The surface this binder covers is formed by two helices and a short strand, with nonpolar side chains in the middle and mostly acidic ones around the rim. It belongs to a type II toxin-antitoxin system RelE/ParE family toxin from Endozoicomonas.

Target sequence: MIEWSSAALEQLEAHCEFIDNHVEGIASEDVVVEIVDTIASLERFPKMGRRIKNNIYKLTAVSSRYIIHYTIGNTVRIEGIYHYRQNRDRP

Starting minibinder, 68 residues: MREELRRKLLEMLDEVTEVLVETERVFLELVARLTDEEEYDALEASFKKYRREIIRSAIQTFKSLRKQ

Co-folded model of the target and the binder:
């Protein structure tokens, strides 16, 4: 079973809103489809991502443009969804 | 997104995830019956398209609900 934190849900919504308002030619549905499909794979393969520390993992989606942070416990919990520029962009 | 809309989105994502897991189970059961590798490619392509349609449809429904 996969659980979503409130933070992850808010981040997903924010990504959809950004795409819908600022990126023409791309439907936010297509991006969410790939993110959700990637997350669904965690039901069968919870350790497919890269371990950050302890029970915290990360997994990339949408051609490595999104990074999914999750924890493994009794269930898999999605803690956050970040665009790669949010994590890597430290100019 | 007020707390009730967020709750409905969570229910939708949870239901979609369960459906996606079930479609994979059905896919693997059908693969076990295949005798031709070209049928595998066609079957896989059909299931990928079906999974995407399920997720897309759910998201379109959610966006429609936000309008209300």
């Amino acid at each position: 079973m996969i659980e979503w934190s409130s933070a992850a849900l808010e981040q997903l919504e924010a990504h959809c809103e950004f795409i819908d308002n600022h990126v023409e030619g791309i439907a936010s549905e297509d991006v969410v489809v790939e993110i959700v499909d990637t997350i669904a794979s965690l039901e069968r393969f919870p350790k497919m991502g890269r371990r950050i520390k302890n029970n915290i993992y990360k997994l990339t989606a949408v051609s490595s443009r999104y990074i999914i942070h999750y924890t493994i416990g009794n269930t898999v919990r999605i803690e956050g969804i970040y665009h790669y520029r949010q994590n890597r962009d430290r100019p | 997104m007020r707390e009730e809309l967020r709750r409905k989105l969570l229910e939708m994502l949870d239901e979609v995830t369960e459906v996606l897991v079930e479609t994979e189970r059905v896919f693997l059961e059908l693969v076990a019956r295949l005798t031709d590798e070209e049928e595998y490619d066609a079957l896989e392509a059909s299931f990928k398209k079906y999974r995407r349609e399920i997720i897309r449809s759910a998201i379109q429904t959610f966006k429609s609900l936000r309008k209300q």

All structures and outcomes here are computed predictions, so experiments might show something different. Each round makes substitutions in the parent, the best binder so far.

## Round 1: L20F

Should we expect the L20F version to be a better binder than the parent?

Prediction: No, it is a poorer one. Binder L20, on the first helix, rests against target V36 and A40. With phenylalanine, no reliable binding arrangement emerges, suggesting that the ring is hard to accommodate in this parent.

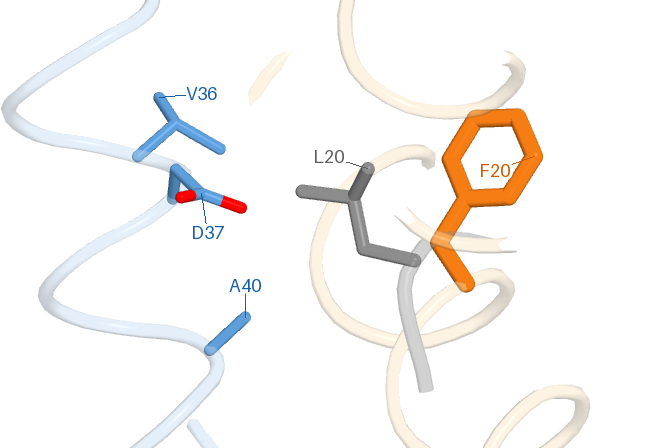
L20F, with the old side chain gray, the new one orange, and target V36, D37 and A40 blue. The close-ups each come from a single predicted structure, whose polar contacts are dashed; the text goes by what most predictions agree on, which may be fewer bonds.

## Round 2: V16L+R56Q+F62I

Does V16L+R56Q+F62I leave the target held more firmly?

Prediction: No, less firmly. Binder R56 forms a salt bridge with target D30, while binder V16 and F62 only graze the target. The variant's placement is uncertain. Losing the charge may matter, but we cannot separate the three substitutions.

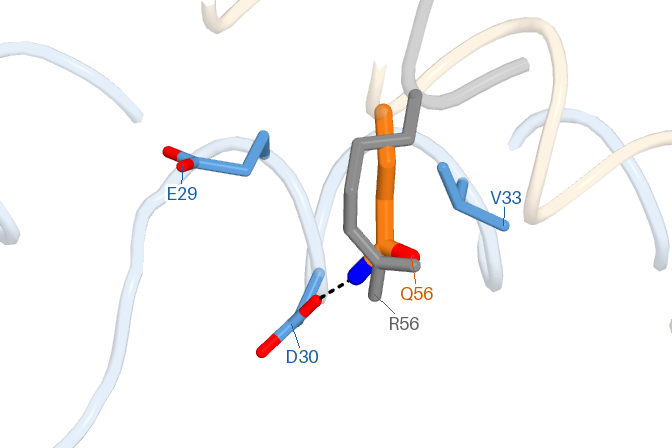
R56Q with target E29, D30 and V33.

## Round 3: L13T

Does L13T strengthen binding?

Prediction: No, binding weakens. Binder L13 lies against the ring of target W4. Threonine, shorter and more polar, probably covers that ring poorly, and the variant finds no convincing fit.

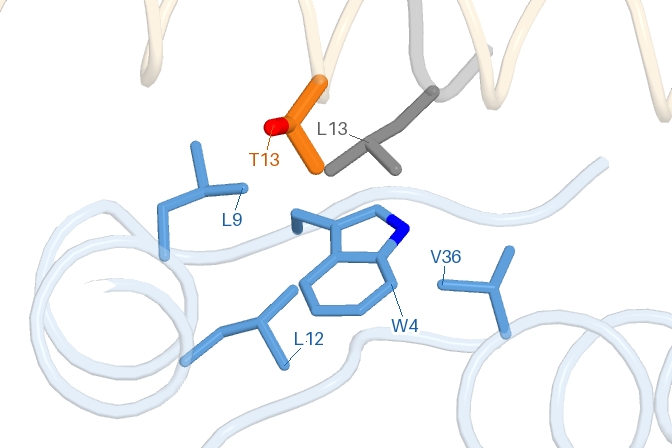
L13T with target W4, L9, L12 and V36.

## Round 4: L20E

Is the L20E version the better binder?

Prediction: No, it is poorer, and how it sits is unclear. Glutamate would bring a charge against nonpolar target V36 and A40, close to acidic D37, a plausible penalty.

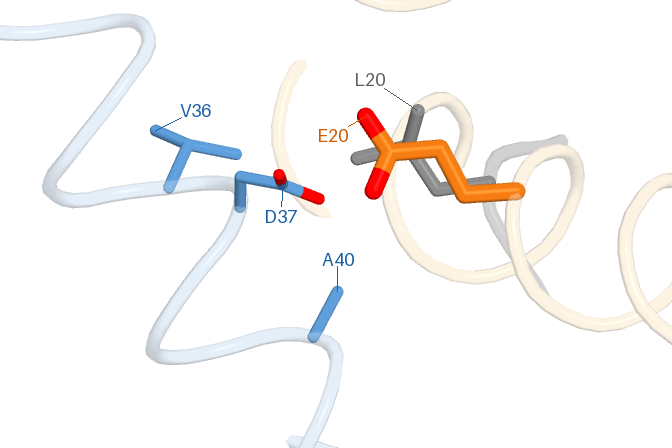
L20E laid onto the parent's pose, with target V36, D37 and A40.

## Round 5: E24Y

Is the target bound more firmly with E24Y?

Prediction: No, less firmly. Binder E24 leans on target R44. Tyrosine removes the charge and adds bulk, but without a dependable model of the complex we cannot tell which matters.

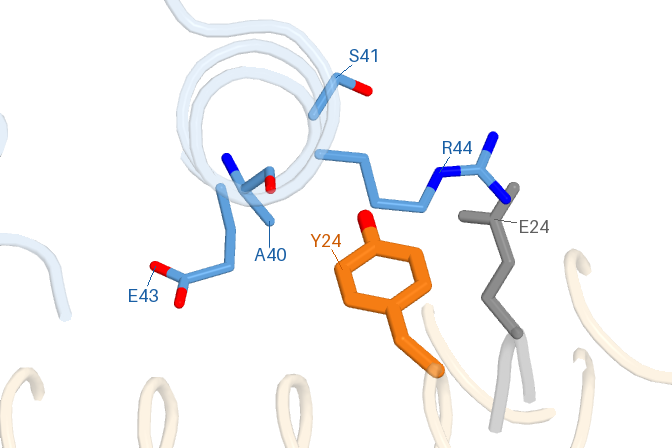
E24Y with target A40, S41, E43 and R44.

## Round 6: L13M

Will L13M make binding stronger?

Prediction: No, it stays about the same, and we keep leucine. Methionine preserves the contact with target W4, probably because it too is long and nonpolar. Binder R6 gains a hydrogen bond to target S6, while binder R6 and L9 both lose their packing against target L9.

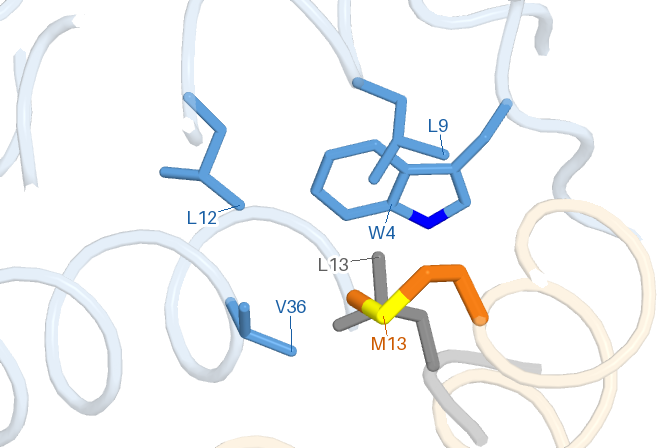
L13M with target W4, L9, L12 and V36.

## Round 7: R25E+I59L+R66K

Does R25E+I59L+R66K give us a better binder?

Prediction: No, a poorer one. In the parent, I59 sits against target E29 and V32, binder R66 brushes target E13, and binder R25 has no lasting partner. The variant cannot be placed reliably, and no single substitution can be blamed.

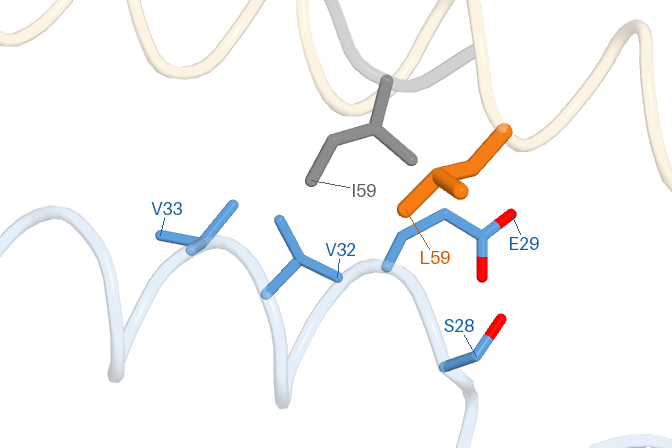
I59L with target S28, E29, V32 and V33.

## Round 8: R6Y

Would R6Y give a firmer hold on the target?

Prediction: No, a looser one. Binder R6 lies along target L9 and E10, forming a salt bridge with the latter. Tyrosine cannot supply that positive charge, which may explain why no clear fit emerges.

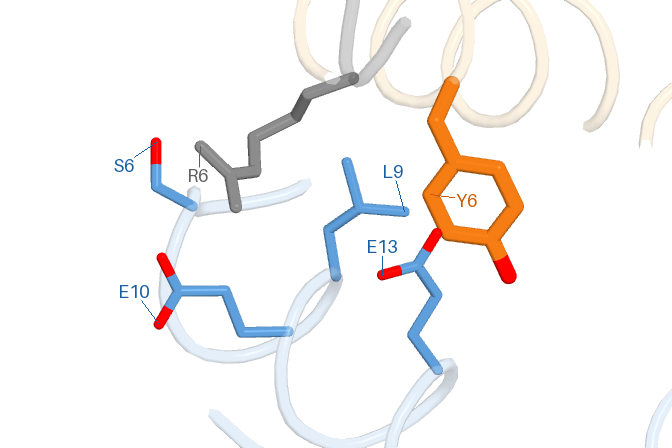
R6Y laid onto the parent's pose, with target S6, L9, E10 and E13.

## Round 9: L9A

Does binding grow stronger with L9A?

Prediction: No, it grows weaker. The binder's L9 meets the target's own L9. Alanine is probably too short to maintain this nonpolar contact, and the binder's position becomes uncertain.

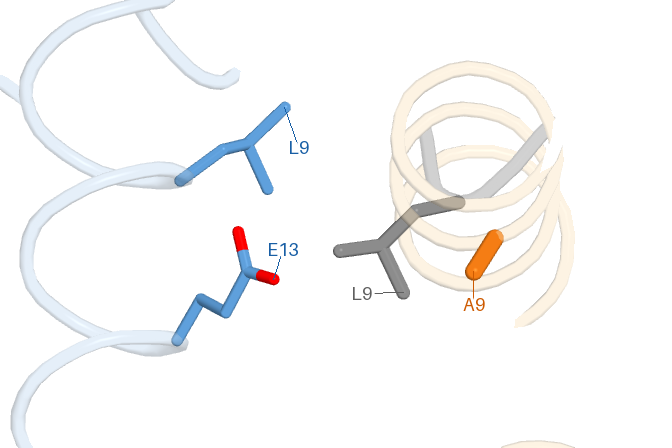
Binder L9A with target L9 and E13.

## Round 10: R51K

Is the R51K version a better binder than the parent?

Prediction: Yes, far better, and it becomes the parent. Lysine, on the second helix, keeps arginine's salt bridge to target D37. Elsewhere, binder M1 gains packing and a backbone hydrogen bond with target E10, and binder R6 moves its packing from target E10 to S6. These small changes do not readily explain so large a gain.

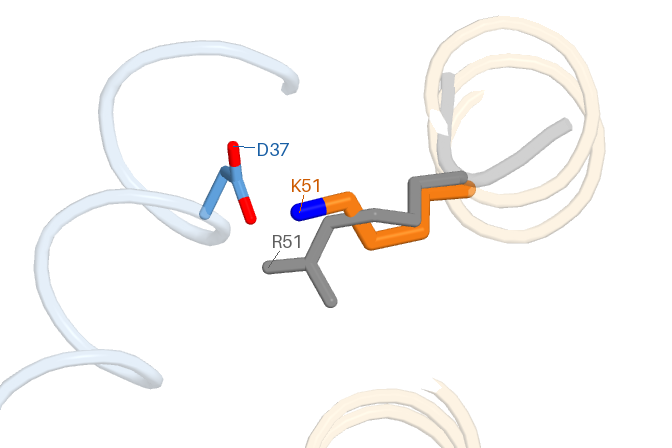
R51K with target D37.

## Round 11: L13V+L20Y+R66N

Does L13V+L20Y+R66N leave the target bound more firmly?

Prediction: No, far less firmly, with no trustworthy placement. Three parent contacts are at stake: L13 against target W4 and L12, L20 against target V36 and A40, and R66's salt bridge to target E13. Disturbing any of them could contribute.

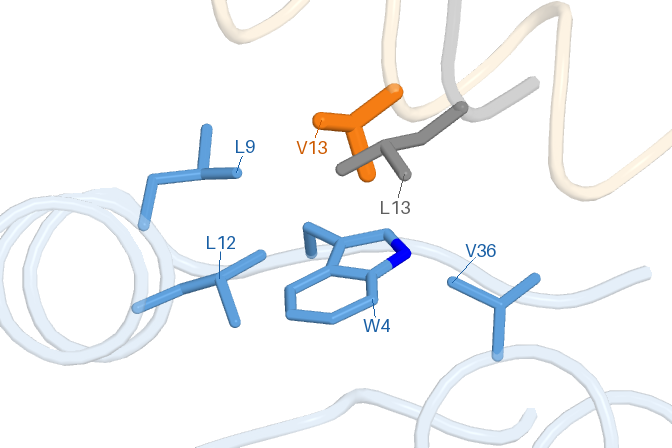
L13V with target W4, L9, L12 and V36.

## Round 12: L20F

Does L20F strengthen the current parent's binding?

Prediction: Yes, it strengthens binding, and we carry it forward. Leucine meets target V36 and A40, whereas the ring spreads across V33, V36 and D37 as the binder shifts. Binder L10 and L13 pick up target S6 and L9 respectively, binder D14 hydrogen-bonds to the backbone of target W4, and binder M1 loses its contacts.

This parent differs from that of round 1 only by R51K. Perhaps the smaller lysine leaves room for the ring near target D37.

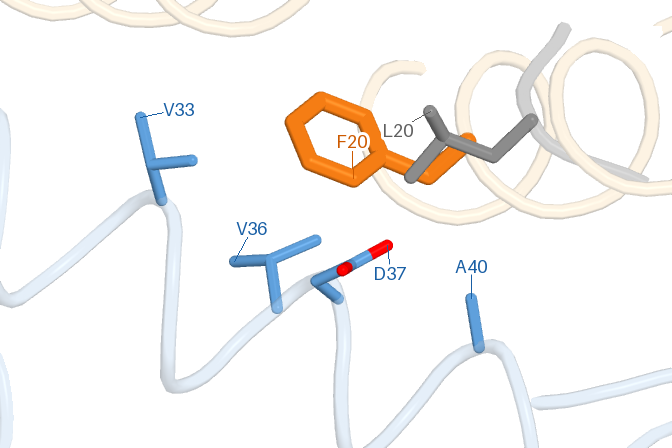
L20F with target V33, V36, D37 and A40.

## Round 13: F20L+R25F+R52N

Is the F20L+R25F+R52N version a better binder?

Prediction: No, it is much poorer, and its docking is unresolved. It gives up the ring that covers target V33, V36 and D37, along with the arginine paired with target D30. Either loss could hurt, as could changing binder R25, despite its lack of a steady partner.

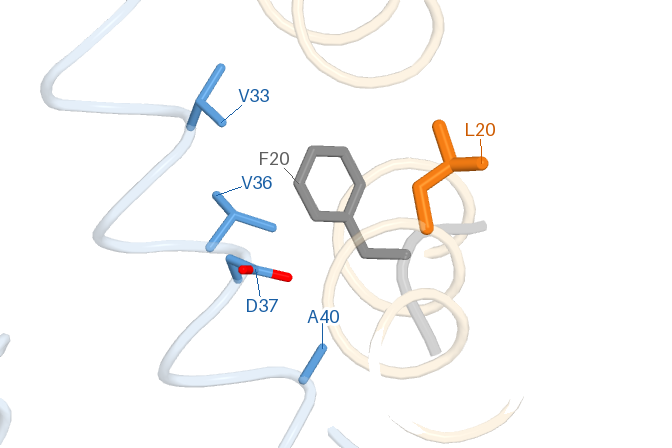
F20L laid onto the parent's pose, with target V33, V36, D37 and A40.

## Round 14: T35E

Is the target held more firmly after T35E?

Prediction: No, about as firmly, so the parent stays. Neither side chain at this binder loop position makes lasting contact with the target, which fits the unchanged result.

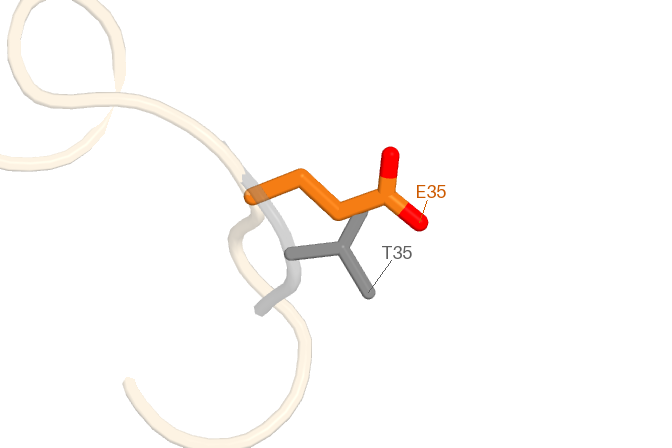
T35E, with no target residue close enough to draw.

## Round 15: F20W+R25D+K63R

Does F20W+R25D+K63R strengthen binding?

Prediction: No, binding becomes far weaker, with no clear bound arrangement. Tryptophan may be too large for binder F20's place on target V33, V36 and D37. Binder K63 only skims target D20 and binder R25 has no regular contact, but their substitutions may also contribute.

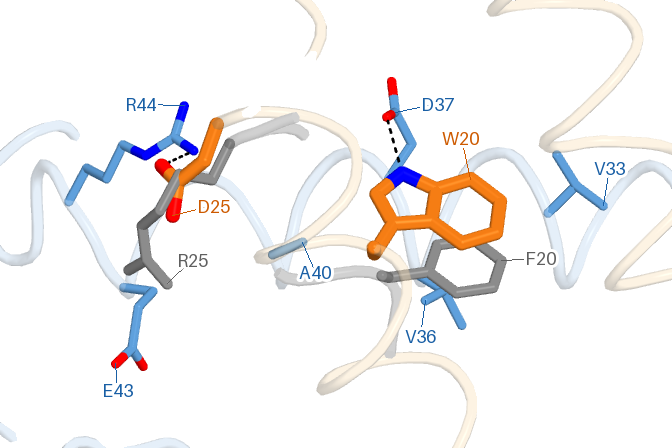
F20W and R25D with target V33, V36, D37, A40, E43 and R44.

## Round 16: L13P

Does L13P make a better binder?

Prediction: No, a far poorer one, which cannot be positioned with confidence. Binder L13 now nestles among target W4, L9 and L12. Proline lacks both its reach and the backbone hydrogen a helix needs, so it probably disrupts packing and helix together.

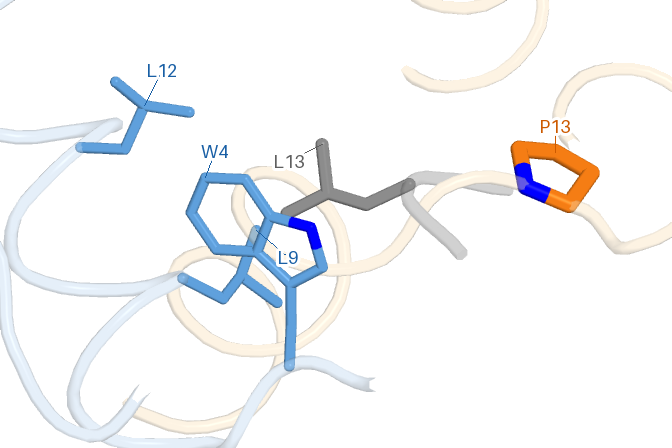
L13P laid onto the parent's pose, with target W4, L9 and L12.

## Round 17: L28E

Will L28E leave the target more firmly bound?

Prediction: No, about as firmly, and leucine stays. Glutamate turns a glancing contact with target R44 into a salt bridge. Competition from water may cancel the benefit of this peripheral charge pair.

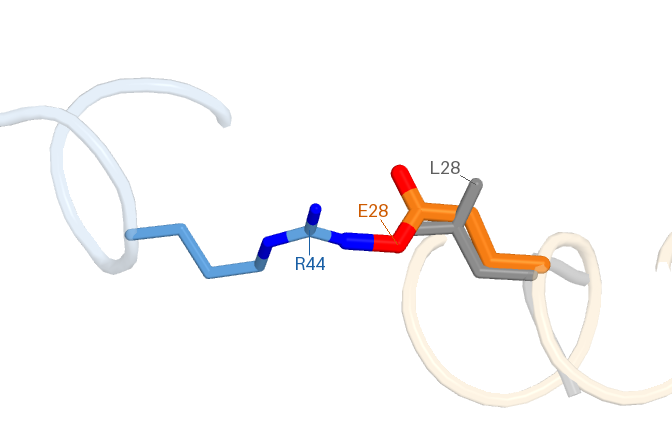
L28E with target R44.

## Round 18: E24N+I59L+F62M

Is binding strengthened by E24N+I59L+F62M?

Prediction: Yes, it is stronger, and all three are kept. Binder E24 places a negative charge near target D37, whereas asparagine offers it a hydrogen bond. Binder L59 keeps target E29 and adds V32, and binder position 62 trades target L9 for E13. Relief of repulsion is a reasonable explanation, but no variant isolates it.

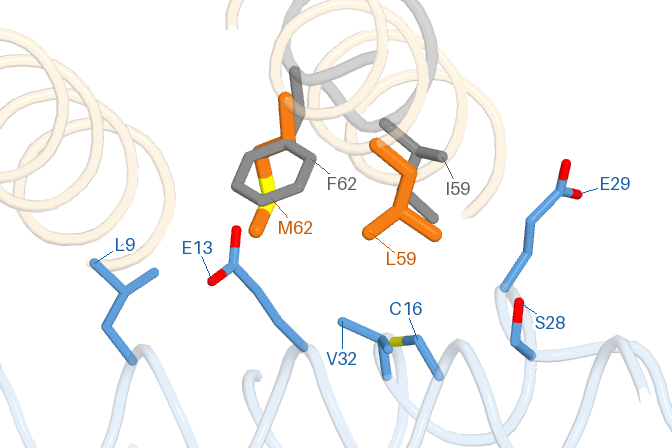
I59L and F62M with target L9, E13, C16, S28, E29 and V32.

## What this target wants

The best design overall carries L20F+E24N+R51K+I59L+F62M. Its interface is confidently modelled, and it is predicted to bind far better than the start.

Final sequence: MREELRRKLLEMLDEVTEVFVETNRVFLELVARLTDEEEYDALEASFKKYKREIIRSALQTMKSLRKQ

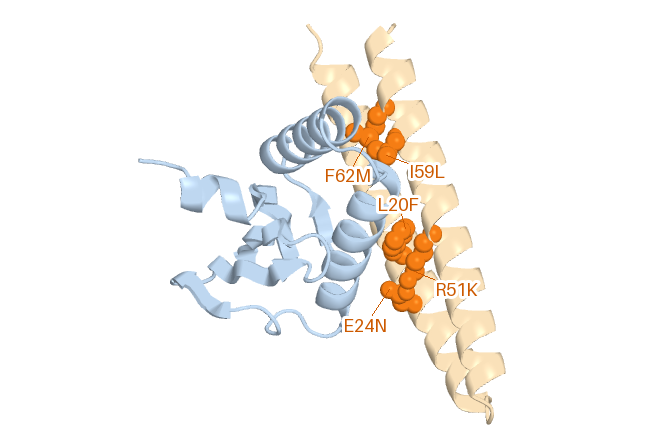
The final complex, with the target pale blue, the binder pale orange, and side chains that differ from the start as orange spheres.

The predictions favor a nonpolar face on the binder's first helix. Leucines at 9, 10 and 13 together cover target W4, L9 and L12, with methionine tolerated at 13. Phenylalanine at binder position 20 suits the patch around target V33 and V36, but is favored with lysine at binder position 51 and disfavored with arginine there.

Around this core, they favor positive or neutral polar partners for the target's acids. Binder R6, K51, R52, R56, K63 and R66 pair with target E10, D37, D30, E29, D20 and E13 respectively. Binder N24 hydrogen-bonds to target D37 while binder L59 and M62 provide packing, though these three are supported only as a set.

In the binder, the predictions argue against alanine at 9, threonine or proline at 13, glutamate at 20, and tyrosine at 6 or 24. Tyrosine and tryptophan at 20 are suspect, though tested only in combinations. Glutamate at 28 or 35 brings no expected gain, even where it adds a salt bridge.